The target is a DUF1659 domain-containing protein from Bacillaceae.

Target sequence: MAYLANTRLSLTFITGYNEEGEPIFKVKSFNNIEPSTENEQLFSTAAALASLQKYDVEKIERSNTYELVN

Starting antibody Fv, with heavy and light chains each numbered sequentially: VH: EVQLQESGPSLVKPSQTLSLTCSVTGVPIRNSLSNWIRKFPGNKFEYMGYILYNGNTLYNPSLKSRISFTRDTSKNQFYLKLNSVTTEDTATYYCAIPYGSIWGAGTTVTVSS VL: DVVMTQSPVSLPVSLGDQASISCRSSQSFNSDILLQLLHWFLQKPGQSPKLLIYKVSELESGVPDRFSGSGSGTDFTFKISRVEAEDLGVYFCFQMAFVPYTFGGGTKLEIK

All structures and binding effects here are computed rather than measured, so they may be mistaken.

The first variant, heavy Y99W + light I33V + light L37I, gives a large predicted loss against the starting design, which remains the baseline. In that design, heavy Y99 in CDR-H3 rests on target S51 and L52. Over in CDR-L1, light I33 lies against target F30 and L49, and light L37 against target A48 and L49. The variant cannot be placed reliably on the target, so its new contacts are unknown. The replacements look conservative, but they change size or branching, which may matter at a close fit. None can be blamed individually.

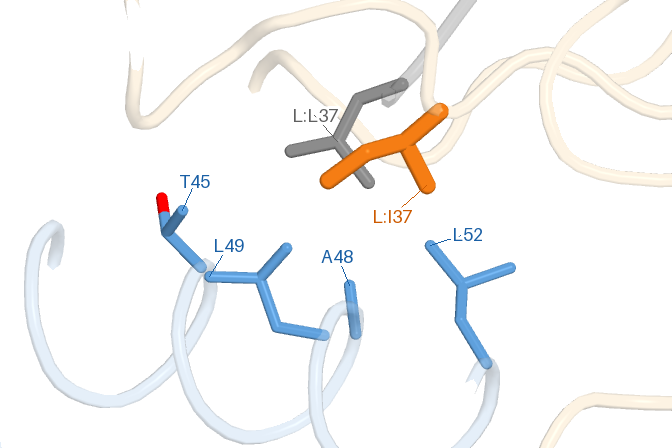
Light L37I beside target T45, A48, L49 and L52, with the old side chain in gray, the new one in orange and target residues in blue. Only one of the repeated predictions is pictured each time, with dashes for its possible hydrogen bonds; only those that persist from model to model count as bonds in the text.

Light I33K on its own is expected to hurt binding, and the baseline stays. The isoleucine sits against the nonpolar side chains of target F30 and L49, while the lysine version has no trustworthy bound structure. A plausible reading is that a positive charge is unwelcome next to this hydrophobic patch, where it could lose water without finding a partner.

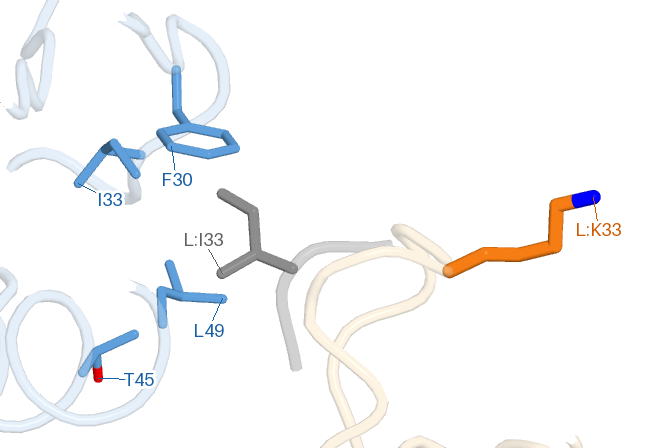
Light I33K near target F30, I33, T45 and L49, with the variant superimposed on the earlier design's pose.

With heavy P98N, predicted binding is improved, and this becomes the baseline. Proline and asparagine at this CDR-H3 position both lie against target S51, so the contacts do not explain the gain. Removing the proline ring frees the backbone and may let the loop settle more comfortably. A small polar side chain is also a reasonable neighbor for serine, although no new hydrogen bond appears.

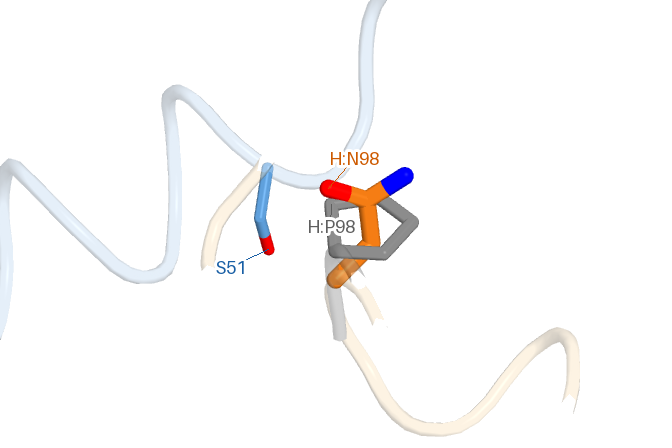
Heavy P98N next to target S51.

Heavy L52Y is predicted to be advantageous and is carried forward along with heavy N98. Like the leucine, the tyrosine in CDR-H2 covers target F43 and A47. What changes is the surrounding loop, as heavy Y53 and heavy N56 now reach target F43 too. A broad aromatic ring suits a surface made of an exposed phenylalanine and a small alanine, and it may help seat the whole loop against this part of the target helix.

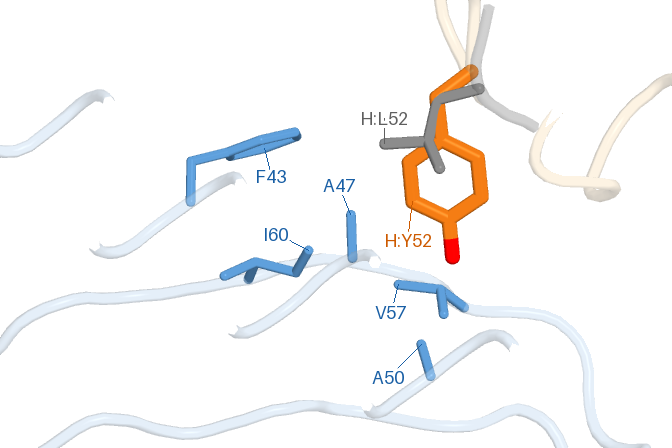
Heavy L52Y among target F43, A47, A50, V57 and I60.

Next door, heavy Y53I brings a large predicted loss and is not kept. In the baseline, this tyrosine spans target F43, V57, K59 and I60 and forms a hydrogen bond to the backbone of target I60. Isoleucine only grazes target V57. Other contacts go as well: heavy N31 leaves target D56, heavy L33 leaves target A47, and heavy N56 leaves target F43. Heavy Y52 picks up target I60 and light I33 meets target I33, but that evidently does not compensate. The position seems to need tyrosine's reach, its hydroxyl or both.

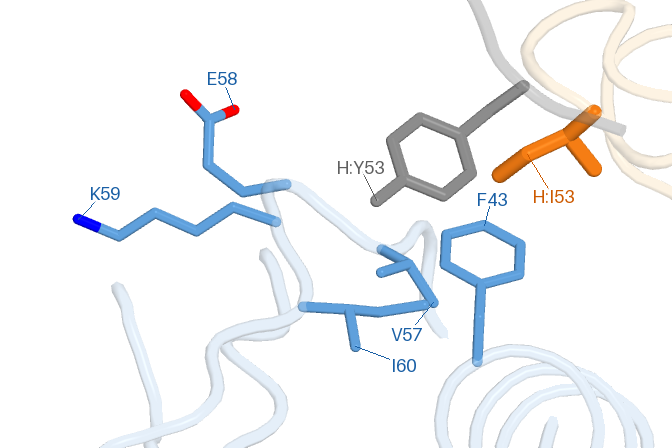
Heavy Y53I with target F43, V57, E58, K59 and I60.

Heavy L33N + heavy Y99H + light L37N is expected to hurt badly, so the baseline is retained. The original residues cover neighboring turns of the target helix, with heavy L33 on A47 and S51, heavy Y99 on S51 and L52, and light L37 on A48 and L49. No dependable complex emerges for the variant. Putting more polar groups over this mostly nonpolar surface probably costs both packing and desolvation, though the share of each replacement is unknown.

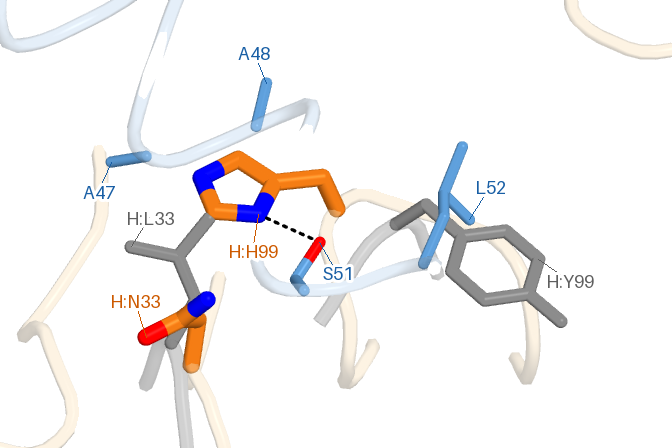
Heavy Y99H and heavy L33N beside target A47, A48, S51 and L52.

For heavy Y50L + light L37F + light Y101L, predicted binding is sharply reduced, and the variant is dropped. In the baseline, heavy Y50 in CDR-H2 contacts target F43 and A47, light L37 contacts target A48 and L49, and light Y101 in CDR-L3 hydrogen-bonds to the backbone of target S44. The variant's binding mode is uncertain. Its leucines lack the rings and hydroxyls they replace, and the phenylalanine may crowd its site. Hydrophobicity alone does not appear to be enough here.

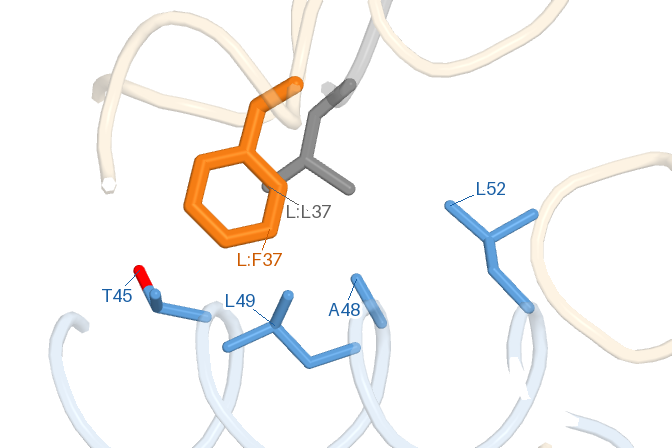
Light L37F near target T45, A48, L49 and L52.

Heavy N31T + heavy Y50W + heavy Y53T is predicted to be very damaging and leaves the baseline in place. Heavy T31 in CDR-H1 still touches target D56 but lacks the asparagine's hydrogen bond to the backbone of target V57. Heavy W50 keeps target F43 and A47 and adds S44, while heavy T53 holds no consistent contact. Heavy L33 and heavy N56 lose the same contacts as with heavy Y53I. That resemblance points to the missing tyrosine at heavy 53 as a likely cause, and leaves the worth of the other replacements open.

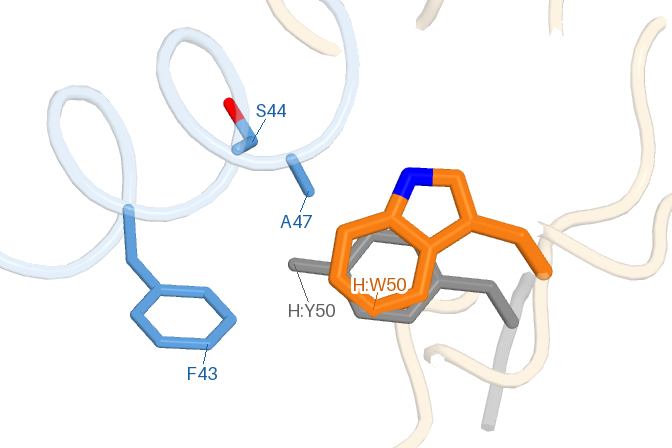
Heavy Y50W against target F43, S44 and A47.

Light Q36E produces a large predicted loss and is set aside. The glutamine in CDR-L1 lies on target L49, and the glutamate keeps that contact while adding a salt bridge to target K28. The contacts alone would suggest a gain, so they do not account for the result. One possibility is that partly burying a carboxylate beside a leucine costs more than the ion pair returns.

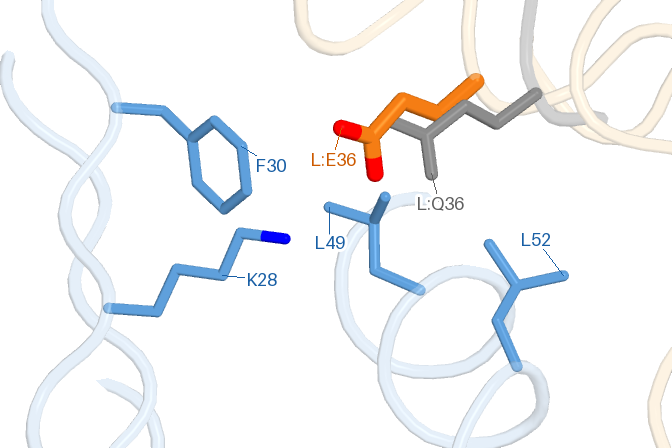
Light Q36E with target K28, F30, L49 and L52.

With light I33P, predicted binding is essentially unchanged, and the baseline keeps its isoleucine. Proline gives up the packing on target F30 and L49 and makes no lasting contact of its own. The heavy side rearranges too: heavy N31 leaves target D56, and heavy Y53 moves off target F43 and V57 to rest on A50 and hydrogen-bond to the backbone of A50 and S51. The isoleucine's contacts therefore look dispensable, which suggests that the trouble with light I33K comes from the lysine itself.

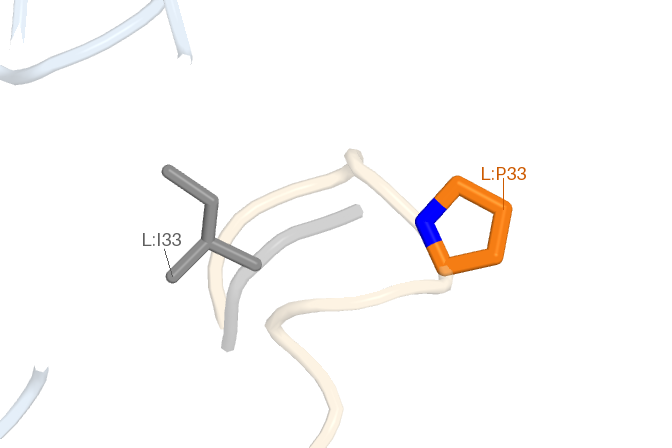
Light I33P with the old binder superimposed on the new pose, where no target residue is near enough to be drawn.

Heavy Y52I + heavy N98K + light H39I is expected to hurt considerably and is not adopted. Heavy I52 still meets target F43 and A47. Heavy K98 stays on target S51 and adds a hydrogen bond to the backbone of target Q53. Light H39 in CDR-L1 only brushes target L52, and its replacement has no stable contact. So little is lost that the contacts offer no clear explanation. Giving up the ring at heavy 52 would fit the earlier preference for tyrosine over leucine, but the new charge or the light-chain change could matter as much.

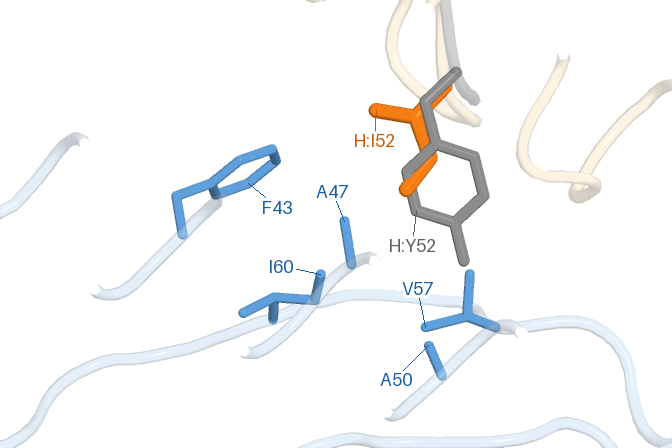
Heavy Y52I among target F43, A47, A50, V57 and I60.

Light I33P + light V99I + light Y101W gives a predicted gain and becomes the baseline. In CDR-L3, light I99 keeps the valine's backbone hydrogen bond and packing with target Q41 and extends to target E40. Light W101 trades the tyrosine's hydrogen bond to the backbone of target S44 for packing across S44 and A48, small residues that leave room for a wide ring. Light P33 again stays off the target, and heavy Y53 again shifts to target A50 and S51. Since the proline alone is neutral, the gain probably comes from fuller packing by CDR-L3, though those two replacements are not separated from each other or from the proline.

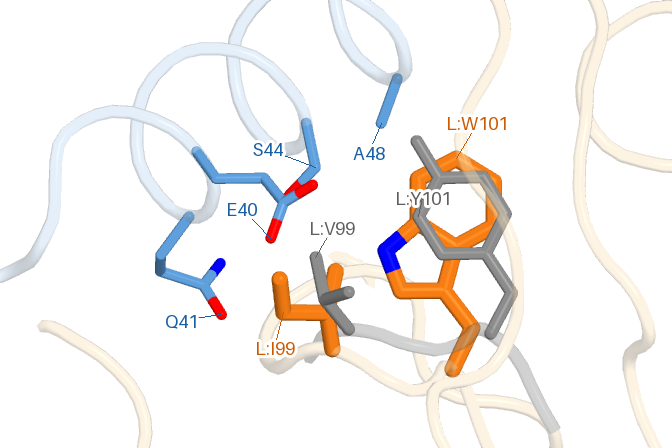
Light V99I and light Y101W against target E40, Q41, S44 and A48.

Against this new baseline, heavy Y52L + light L37N + light Y54W is predicted to be highly damaging and is discarded. Before the change, heavy Y52 covers target F43 and A47, light L37 loosely borders target T45, A48, L49 and L52, and the framework residue light Y54 rests on target L52. The variant has no reliable docked structure. It undoes an earlier gain at heavy 52, puts an amide near nonpolar residues and enlarges a ring already in contact, and any of these could contribute.

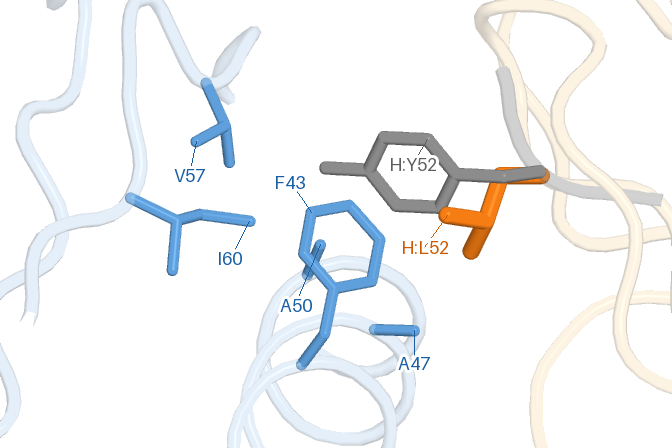
Heavy Y52L near target F43, A47, A50, V57 and I60, with the variant overlaid on the earlier design's pose.

Predicted binding is also greatly reduced by heavy Y50I + light L35Q + light W101F, so the baseline holds. There, heavy Y50 lies on target S44 and A47, light L35 in CDR-L1 on target F30 and L49, and light W101 on target S44 and A48. How the variant would sit is unclear. It shrinks two side chains over the helix and makes a hydrophobic contact polar, so a broad loss of packing is a reasonable guess.

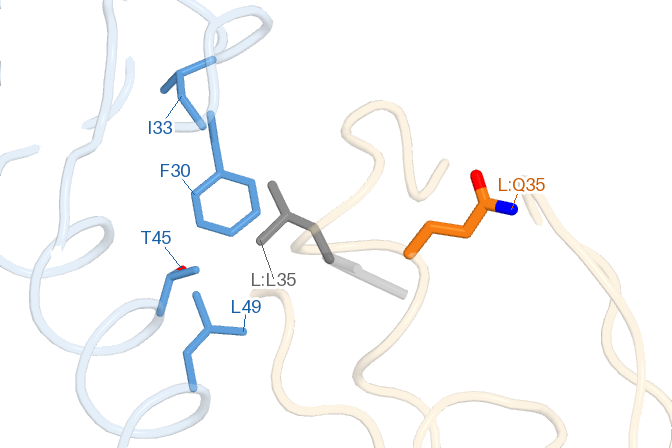
Light L35Q near target F30, I33, T45 and L49, with the variant overlaid on the earlier design's pose.

Light L35F is expected to hurt and is not carried forward. Leucine touches both target F30 and L49, whereas phenylalanine keeps F30, loses L49 and reaches target I33 and T45. The rigid ring may be unable to fit where leucine does, and its new contacts apparently do not make up for leaving target L49.

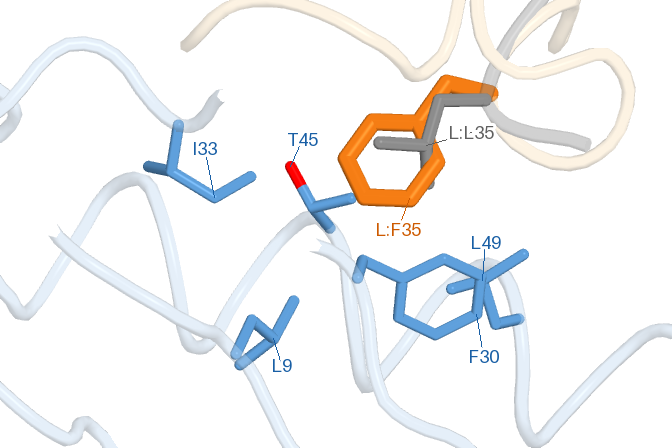
Light L35F with target L9, F30, I33, T45 and L49.

The best design overall is heavy P98N + heavy L52Y + light I33P + light V99I + light Y101W, a large predicted gain over the start with a confidently modeled interface.

Its sequence is: VH: EVQLQESGPSLVKPSQTLSLTCSVTGVPIRNSLSNWIRKFPGNKFEYMGYIYYNGNTLYNPSLKSRISFTRDTSKNQFYLKLNSVTTEDTATYYCAINYGSIWGAGTTVTVSS VL: DVVMTQSPVSLPVSLGDQASISCRSSQSFNSDPLLQLLHWFLQKPGQSPKLLIYKVSELESGVPDRFSGSGSGTDFTFKISRVEAEDLGVYFCFQMAFIPWTFGGGTKLEIK

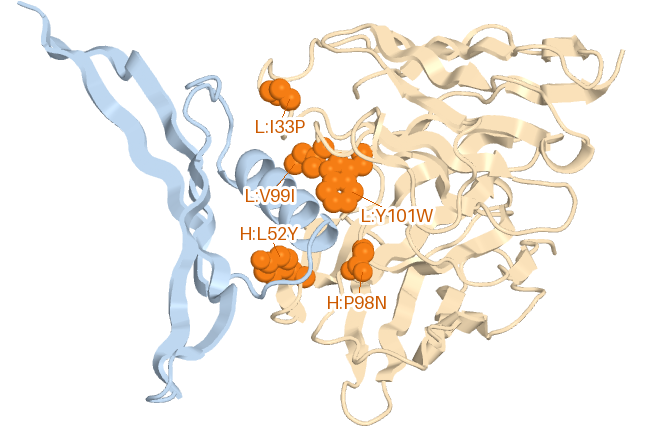
The whole final complex, with the target in pale blue, the binder in pale orange and side chains that differ from the start as orange spheres.

Taken together, the predictions favor a binder that covers the target helix from E40 to L52 with well-fitted aromatic and aliphatic side chains. On the heavy chain, the best-supported choices are tyrosine at 52 over target F43 and A47, tyrosine at 53 where it can hydrogen-bond to the target backbone, and asparagine over proline at 98 beside target S51. On the light chain, leucine is favored over phenylalanine at 35, against target F30 and L49. Light I99 and W101 are favored as a pair over target E40, Q41, S44 and A48, while the backbone of light A97 and I99 holds target Q41. Light 33 need not touch the target at all.

The predictions disfavor shorter, nonaromatic side chains at heavy 53 and the charges tried near target L49, lysine at light 33 and glutamate at light 36, even when a salt bridge forms. Heavy L33, Y50 and Y99 and light L37 and Y54 also look worth keeping, though that advice is weaker because they are only ever replaced in combination.